Researcher: Let's begin with a phenylalanine. It sits on a helix of the target, a phage protein from Henunavirus (perhaps only one domain of it), and offers a broad aromatic face to a 64-residue minibinder. Here are both chains.

Target sequence: MATAKRVNKWVNEIIVQEMTCNGWEDSCAELTWKDARATKKDYQENGVSARIVERRTLNPDYIVLMFNVVVINKKTKEKVIMNSSPLTFEEANTMLSKITPHTWRTRKLEIV

Starting binder: SNPSYFEIALALINAAKTLEELMRAVDKIQEGFVERGLLSKKEIGEIKNRILEVSDKILDREDQ

Co-folded model of the target and the binder:
Amino acid sequence: MATAKRVNKWVNEIIVQEMTCNGWEDSCAELTWKDARATKKDYQENGVSARIVERRTLNPDYIVLMFNVVVINKKTKEKVIMNSSPLTFEEANTMLSKITPHTWRTRKLEIV
Amino acid sequence: SNPSYFEIALALINAAKTLEELMRAVDKIQEGFVERGLLSKKEIGEIKNRILEVSDKILDREDQ
Repeated sequence: MATAKRVNKWVNEIIVQEMTCNGWEDSCAELTWKDARATKKDYQENGVSARIVERRTLNPDYIVLMFNVVVINKKTKEKVIMNSSPLTFEEANTMLSKITPHTWRTRKLEIV
Repeated sequence: SNPSYFEIALALINAAKTLEELMRAVDKIQEGFVERGLLSKKEIGEIKNRILEVSDKILDREDQ
């Protein structure tokens, strides 16, 4: 059964912040404005300065297919990861194209 | 019977004979299926493994 719900890369997070000696700090995130207002009210009734902010955060359910490019010495089996941070397939393909094949080494992709 | 989105994704990956074709298949899967929530996390994991398998075959052929 198909579910056609789009997974947005960014979601609005509704954050209740409290005032601390270091300034405003995140205290909790709420799913709805109703819950956020209830939490803020509860803090204020207990003498804690509180405010609500919305901000965009990366949706934890949003998945990007990411890869590492590796080179393996055929004789020693030593593996060297060529990228400093995870790559999209397009980025990995570009990096692979710059690695000259040799009889002594193998180019491969790995899943991040 | 209609193939699942998972079966369609595997077919796209399996059809790739070059890294460029595989890249296009991966782009279609990312934009058309993953971002649309049409695949489970388990299915995405299996798709990742198939991408690696096909990429290995392509690279072995290119490196001959």

What surrounds that phenylalanine?

Modeller: It is the target's Phe89, and the binder's Leu22, Met23, Val26 and Ile51 all lie against it. Nearby, binder Leu52 covers target Leu109, Glu110 and Ile111, while Lys48 lies along Leu65 and Ile111. Binder Val34 and Ile44 rest on target Ile63, and the side chain of Gln30 hydrogen-bonds to the backbone of Ile63 and Leu65. At one edge, binder Glu35 meets target Tyr62 and Val7, with Arg36 near Arg6. At the other, binder Asp56, Glu62 and Asp63 form salt bridges with target Lys108 and Arg107. Structures and outcomes alike are computed: each verdict here condenses how a structure prediction model sees the interface, and none comes from a lab.

Researcher: The first trial has one mutation, in the loop between binder helices 2 and 3: leucine 38 to proline. How does it fare?

Modeller: It is predicted to be harmful, so the starting binder remains the working design. Leu38 only grazes target Thr3 and Ala4, and Pro38 has no lasting contact. The binder also shifts. Gln30 loses its side-chain bond to the backbone of Ile63, Val34 leaves Ile63, and Glu35 loses its backbone pairing with Val7. New backbone bonds from Gln30 and Glu31 to Tyr62 don't make up for this. Proline's stiff ring may not suit this turn.

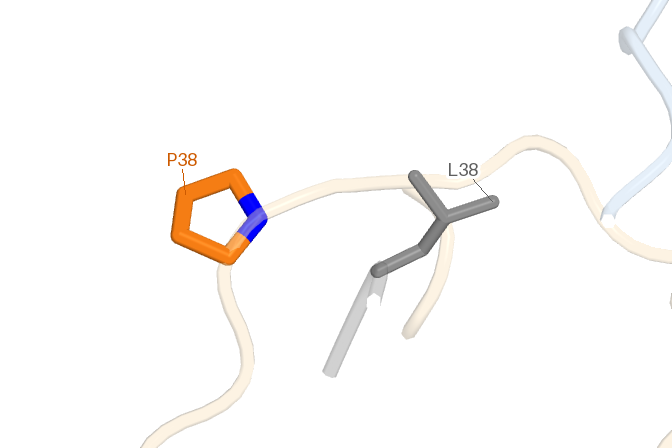
Leucine 38 to proline, with the old side chain gray and the new one orange; target residues would be blue, but none is close enough to be drawn. Each close-up shows one of several predicted models, with close polar atoms joined by dashes; only those that persist from model to model count as bonds in the text.

Researcher: Next door in the same loop, take glycine 37 to phenylalanine. Does the loop accept a large ring?

Modeller: The prediction is again harmful, and the working design is unchanged. Gly37 lightly touches target Lys5 and Val7; Phe37 settles against nothing. As the binder moves, Gln30 loses its bond to the backbone of Leu65, Val34 leaves Ile63, and the pairing between Glu35 and Val7 breaks. A likely reason is bulk, since glycine has no side chain to accommodate.

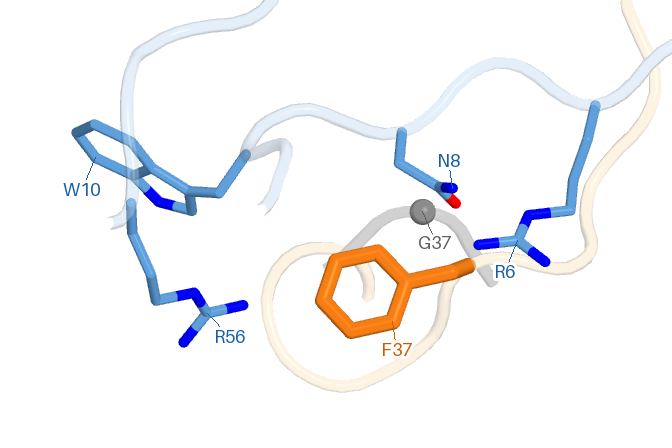
Glycine 37 to phenylalanine, drawn with target residues Arg6, Asn8, Trp10 and Arg56.

Researcher: Now three mutations together: leucine 19 to methionine and valine 26 to proline in helix 2, and aspartate 56 to glutamate in helix 3.

Modeller: Harmful as a set, by the prediction, and none is kept. The contacts don't show why. Met19 rests on Phe89 more firmly than Leu19 does, Pro26 still touches Phe89, and Glu56 keeps the salt bridge with Lys108. Lys41 even gains one with target Asp61. Proline generally sits poorly inside a helix, which may matter here, but the trial can't separate the three.

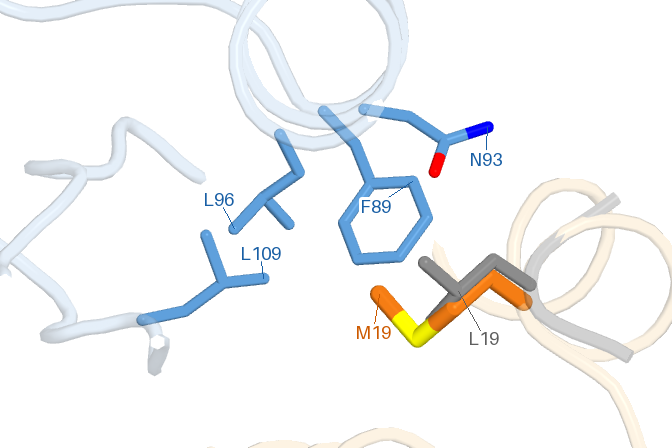
Leucine 19 to methionine, beside target residues Phe89, Asn93, Leu96 and Leu109.

Researcher: Another trio: leucine 19 to alanine, valine 34 to aspartate, and lysine 41 to arginine at the start of helix 3. What happens?

Modeller: This combination, too, is predicted to be harmful, and the starting binder stays in place. Val34 lies on target Ile63, but Asp34 merely brushes Tyr62. Ala19 keeps only a faint touch on Asn93, and Arg41 loses the light contact Lys41 has with Ile63. Glu35 also gives up its backbone bond with Val7, though Met23 newly reaches Asn93. A charged aspartate is probably a poor replacement for valine beside isoleucine, but its share of the result is unknown.

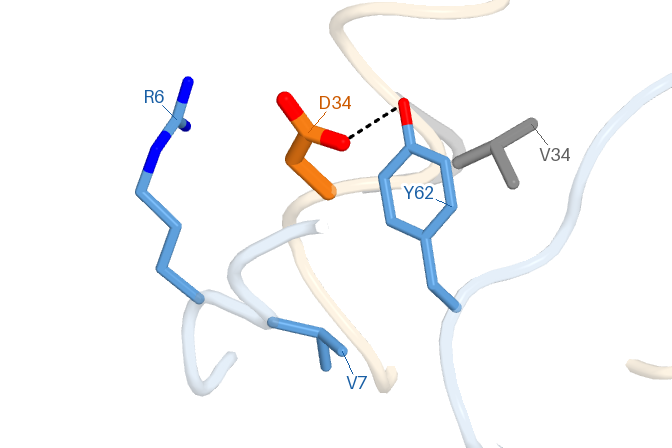
Valine 34 to aspartate, near target residues Arg6, Val7 and Tyr62.

Researcher: The next trial goes to the center of the site: methionine 23 to phenylalanine, glutamine 30 to lysine, and isoleucine 51 to alanine.

Modeller: It is predicted to be strongly harmful, and the model no longer settles on a way for the binder to sit. There are therefore no new contacts to read. At stake are Met23 on Phe89 and Glu90, Gln30 on the strand backbone, and Ile51 on Phe67 and Phe89. Alanine is much smaller than isoleucine and could leave a gap between those two rings, though any of the three may be responsible.

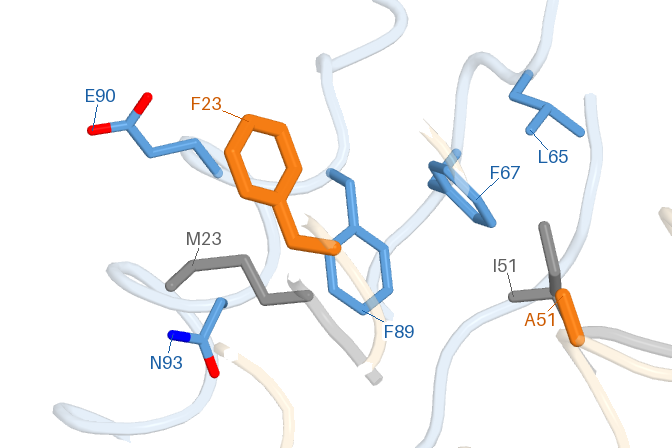
Methionine 23 to phenylalanine and isoleucine 51 to alanine, with target residues Leu65, Phe67, Phe89, Glu90 and Asn93.

Researcher: What about methionine 23 to glutamate, glutamate 35 to glutamine, and leucine 39 to valine in the loop?

Modeller: Together they are predicted to be helpful, and all three carry forward into a new working design. Glu23 still lies on Phe89 and Glu90 and adds a hydrogen bond to target Asn93, despite having Glu90's like charge nearby. Gln35 keeps its backbone bond with Val7 but exchanges Tyr62 for a hydrogen bond to Arg6. Position 39 touches nothing before or after. Elsewhere, Leu19's backbone bonds to Asn93, Gln30 also rests on Val64, and Lys41 pairs with Asp61. The added polar contacts may explain the gain, but no single mutation can claim it.

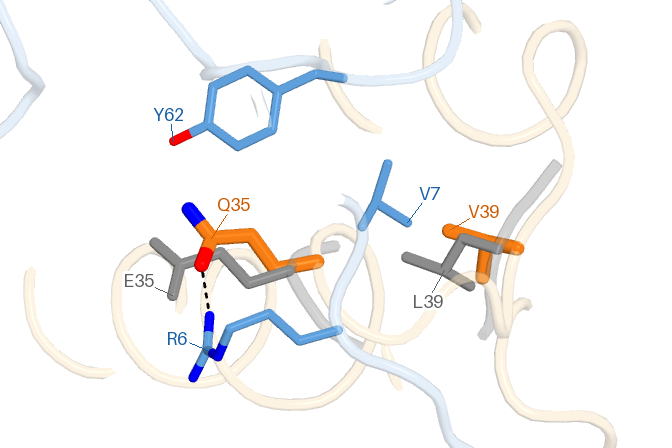
Glutamate 35 to glutamine and leucine 39 to valine, alongside target residues Arg6, Val7 and Tyr62.

Researcher: On that new design, try valine 26 to isoleucine, arginine 36 to glutamine, and serine 55 to tryptophan.

Modeller: Strongly harmful, the model predicts, with no settled placement for the binder; the working design stands. Before the change, Val26 lies on Phe89, Arg36 sits near the like-charged Arg6, and Ser55 just touches Leu109. Tryptophan is far larger than serine and may crowd that spot, but the trial doesn't isolate it.

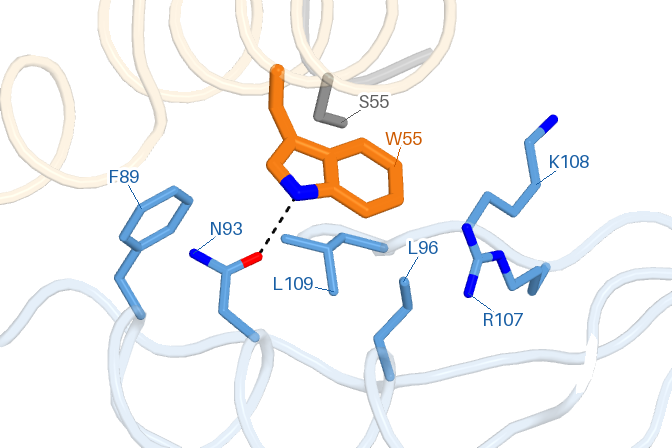
Serine 55 to tryptophan, among target residues Phe89, Asn93, Leu96, Arg107, Lys108 and Leu109.

Researcher: Three in helix 3, then: isoleucine 44 to valine, leucine 52 to arginine, and glutamate 62 to aspartate.

Modeller: As a group they are predicted to be harmless, making no real difference, so they aren't adopted. Val44 still rests on Ile63. Arg52 gives up most of Leu52's contact with Phe67, Leu109, Glu110 and Ile111, and Asp62 no longer reaches Arg107. In return, Lys48's side chain bonds to the backbone of Val112, and Ser55 lies against Leu109. These gains may offset the losses.

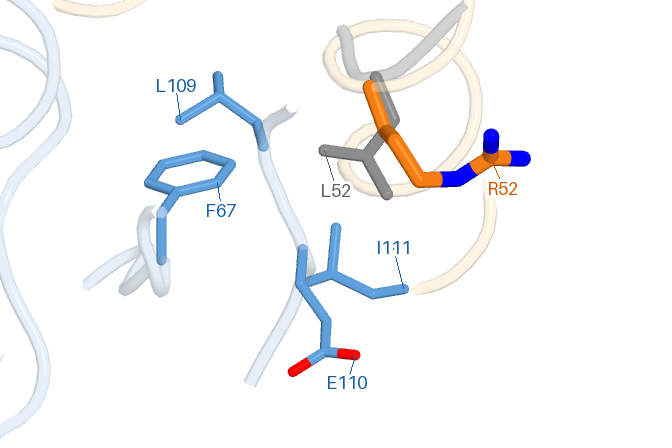
Leucine 52 to arginine, by target residues Phe67, Leu109, Glu110 and Ile111.

Researcher: Back to the loop, with leucine 38 to aspartate alone. Does a charge work there?

Modeller: That single mutation is predicted to be strongly harmful, and Leu38 stays. It has only a light touch on target Ala2 and Thr3, and Asp38 has no steady partner. The binder shifts, costing Gln30 its bond to the backbone of Ile63 and its contact with Val64, and Gln35 its bond to Arg6. Gln30 does come to rest on Leu65. A charged side chain probably suits this small, mostly nonpolar patch less well than leucine.

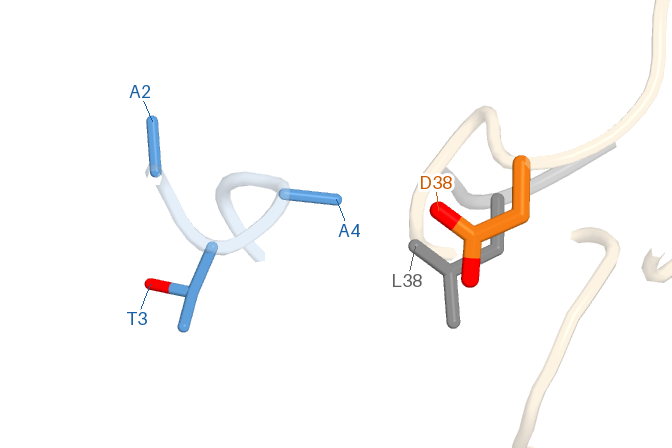
Leucine 38 to aspartate, close to target residues Ala2, Thr3 and Ala4.

Researcher: Arginine 36 to aspartate, isoleucine 51 to valine, and aspartate 63 to tyrosine come next. Could an acid at 36 answer the target's Arg6?

Modeller: On charge alone it might, yet the trio is predicted to be strongly harmful, and the binder's placement becomes uncertain. The working design is kept. Ile51 fills space against Phe67 and Phe89, and Asp63 touches Pro101 while forming a salt bridge with Arg107. Tyrosine has no negative charge to maintain that bridge, which is one plausible cost among three untested ones.

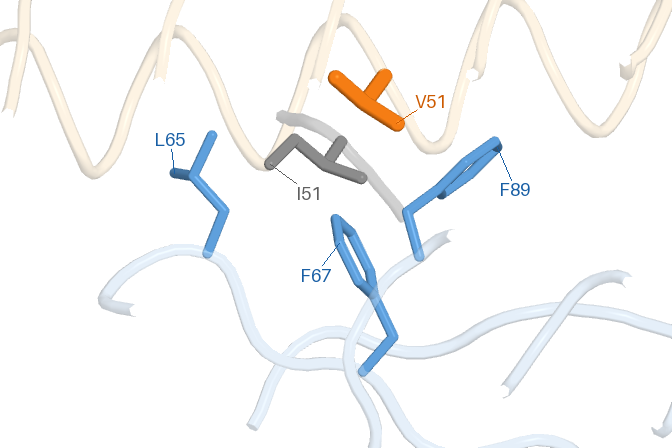
Isoleucine 51 to valine, facing target residues Leu65, Phe67 and Phe89.

Researcher: Now larger side chains over the strands: glutamine 30 to arginine, lysine 48 to tyrosine, and leucine 52 to phenylalanine.

Modeller: The forecast is strongly harmful, again without a dependable position for the binder, and nothing is carried over. The changes put at risk Gln30's bonds to the backbone of Ile63 and Leu65, Lys48's contact with Leu65 and Ile111, and Leu52's cover over Phe67, Leu109, Glu110 and Ile111. Two added rings may be too bulky here, but that is only an inference from size.

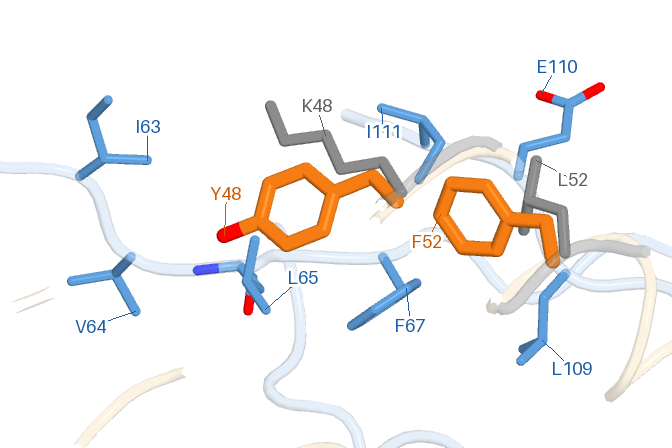
Leucine 52 to phenylalanine and lysine 48 to tyrosine, over target residues Ile63, Val64, Leu65, Phe67, Leu109, Glu110 and Ile111.

Researcher: If aspartate fails at 38, what about leucine 38 to phenylalanine, joined by serine 55 to isoleucine and glutamate 62 to asparagine?

Modeller: The three are predicted to be strongly harmful together, and the model can't place the binder reliably. The working design doesn't change. It has Leu38 skimming Ala2 and Thr3, Ser55 skimming Leu109, and Glu62 bridged to Arg107. Asparagine is uncharged and can't form that salt bridge, which may contribute; the other two remain equally open to suspicion.

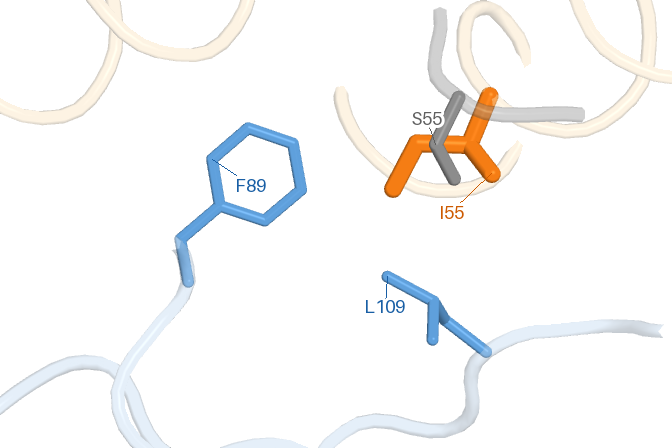
Serine 55 to isoleucine, near target residues Phe89 and Leu109.

Researcher: Glutamine 30 to arginine returns, now with glutamate 20 to alanine and isoleucine 44 to valine. Is it any better in this company?

Modeller: No, it is still predicted to be strongly harmful, though this time the contacts can be read. Arg30 bonds to the backbone of Tyr62 and Val64 instead of Ile63 and Leu65, and rests on Leu65. Val34 moves from Ile63 to Val64, Val44 loses Ile63, and Gln35 gives up Arg6 and its backbone bond with Val7. Ala20 drops a faint touch on Asn93. Arginine's greater length and charge may favor this altered register, but the trial doesn't prove it. The working design stays.

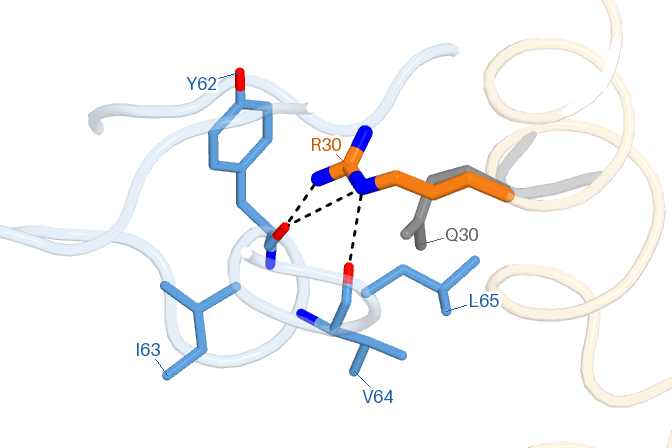
Glutamine 30 to arginine, along target residues Tyr62, Ile63, Val64 and Leu65.

Researcher: And glutamine 30 to tryptophan, with lysine 48 to tyrosine and leucine 52 to methionine?

Modeller: Once more the prediction is strongly harmful, with the binder's position left unresolved, so all three are dropped. Tryptophan can't readily replace glutamine's polar bonds to the strand backbone, which may be part of the problem. Tyr48 and Met52 change neighboring contacts at the same time, so the blame can't be divided.

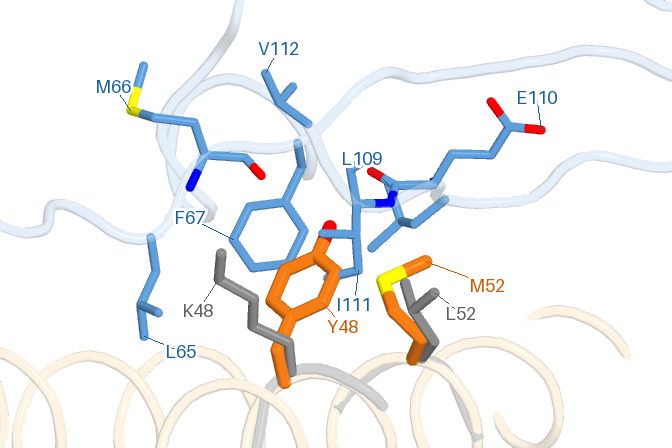
Lysine 48 to tyrosine and leucine 52 to methionine, with target residues Leu65, Met66, Phe67, Leu109, Glu110, Ile111 and Val112.

Researcher: Try position 52 by itself, then: leucine 52 to valine.

Modeller: This one is predicted to be helpful, and since it stands alone, the credit is its own. It joins the working design. Val52 keeps Phe67, Leu109 and Glu110 but gives up Ile111, while Ser55 now rests on Leu109. The smaller side chain may fit more comfortably, although the contacts alone don't fully explain the improvement.

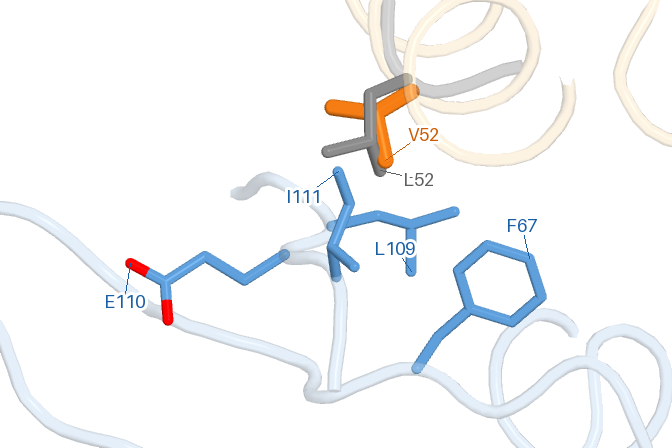
Leucine 52 to valine, against target residues Phe67, Leu109, Glu110 and Ile111.

Researcher: With valine at 52, does leucine 38 to aspartate look any different?

Modeller: It is still predicted to be harmful, though less severely than before, and Leu38 is retained. In this working design Leu38 rests on Ala4; Asp38 finds no stable contact. Gln35 loses its bond to Tyr62, Lys41 leaves Ile63, and Val52 leaves Glu110. Gln35's new side-chain bond to the backbone of Ile63 isn't enough. As before, the likely issue is a charge where a nonpolar side chain fits.

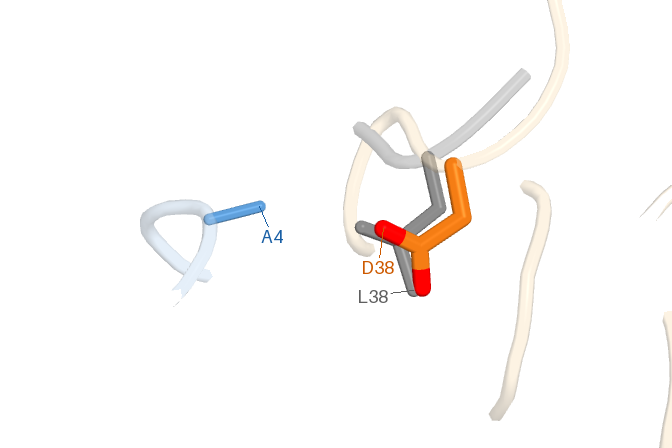
Leucine 38 to aspartate in the later design, next to target residue Ala4.

Researcher: Three more in helix 2: glutamate 20 to aspartate, phenylalanine 33 to isoleucine, and valine 34 to asparagine.

Modeller: The set is predicted to be harmless, with no clear change, and isn't taken up. Asp20 bonds to Asn93, and Ile33 reaches Ile63 and Leu65, where Phe33 touches nothing. Asn34 rests on Tyr62 and Ile63, bonds to Ile63's backbone, and takes over the backbone pairing with Val7 from Gln35. Arg36 also gains contact and a backbone pairing with Lys5. Against that, Gln35 loses Tyr62, and Leu19 trades its backbone bond to Asn93 for contact with Leu96. Gains and losses may roughly cancel.

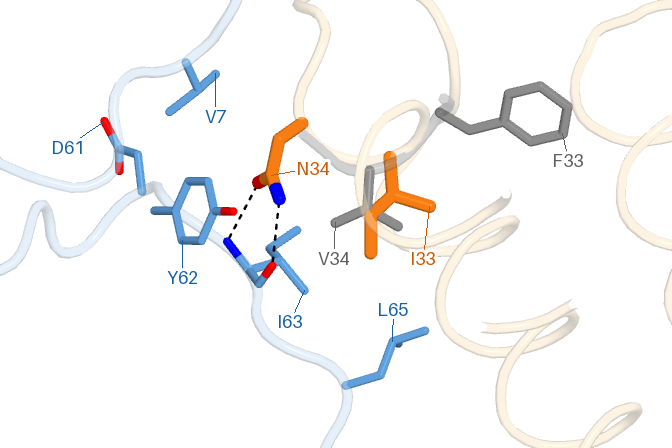
Valine 34 to asparagine and phenylalanine 33 to isoleucine, around target residues Val7, Asp61, Tyr62, Ile63 and Leu65.

Researcher: And valine 26 to leucine, arginine 36 to tryptophan, and aspartate 63 to leucine?

Modeller: Strongly harmful is the prediction, and the binder has no settled placement. The working design remains as it is, with Val26 on Phe89, Arg36 near Arg6, and Asp63 bridged to Arg107. Leucine can't form that salt bridge, a probable loss, though the trial doesn't single it out.

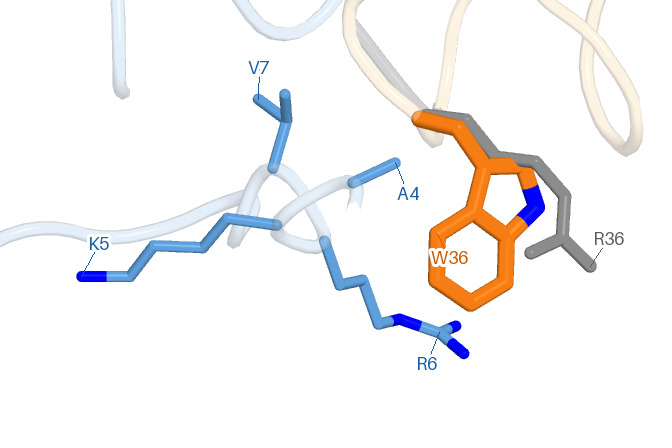
Arginine 36 to tryptophan, near target residues Ala4, Lys5, Arg6 and Val7.

Researcher: Which design comes out best overall?

Modeller: The working design after leucine 52 to valine. It differs from the start by Glu23, Gln35, Val39 and Val52, and is predicted to be far better than the starting binder.

Final binder: SNPSYFEIALALINAAKTLEELERAVDKIQEGFVQRGLVSKKEIGEIKNRIVEVSDKILDREDQ

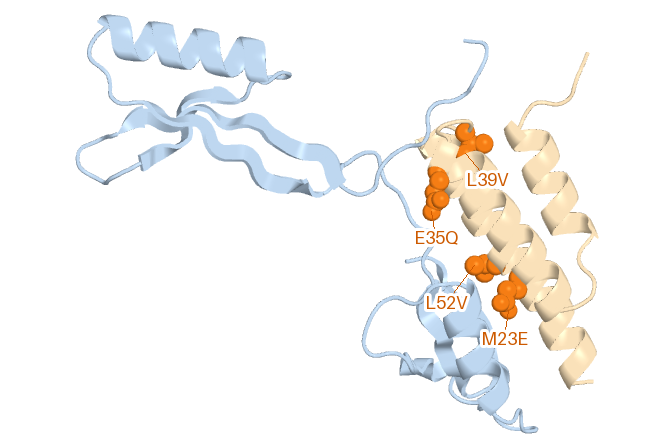
The whole final complex, with the target pale blue, the binder pale orange, and the side chains that differ from the start shown as orange spheres.

Researcher: So what does this target want from a binder?

Modeller: The predictions favor a nonpolar core with polar and charged edges. Leu22, Val26 and Ile51 cover Phe89, and Ile51 also reaches Phe67. Val34 and Ile44 sit on Ile63. Position 52 favors a compact nonpolar side chain, with valine the clearest single gain. Phenylalanine and methionine there appear only in strongly harmful groups, while arginine appears in a harmless one.

Around that core, Gln30 suits the strand backbone. Lysine, arginine and tryptophan all fare badly there, though always alongside other mutations. Glu23 can reach Asn93, and Gln35 can reach Arg6 and Tyr62, but their benefit is known only as part of a trio. Acids at 56, 62 and 63 match Lys108 and Arg107, and Lys41 matches Asp61. Position 62 is less certain, since its shortening to aspartate belongs to a harmless set.

In the loop, the advice is to keep Gly37 and Leu38: phenylalanine at 37, and proline or aspartate at 38, are each predicted to be harmful alone. It also seems wise to avoid large side chains at 55 and aspartate at 34, though neither is tested by itself. Whether the final design truly binds remains unknown.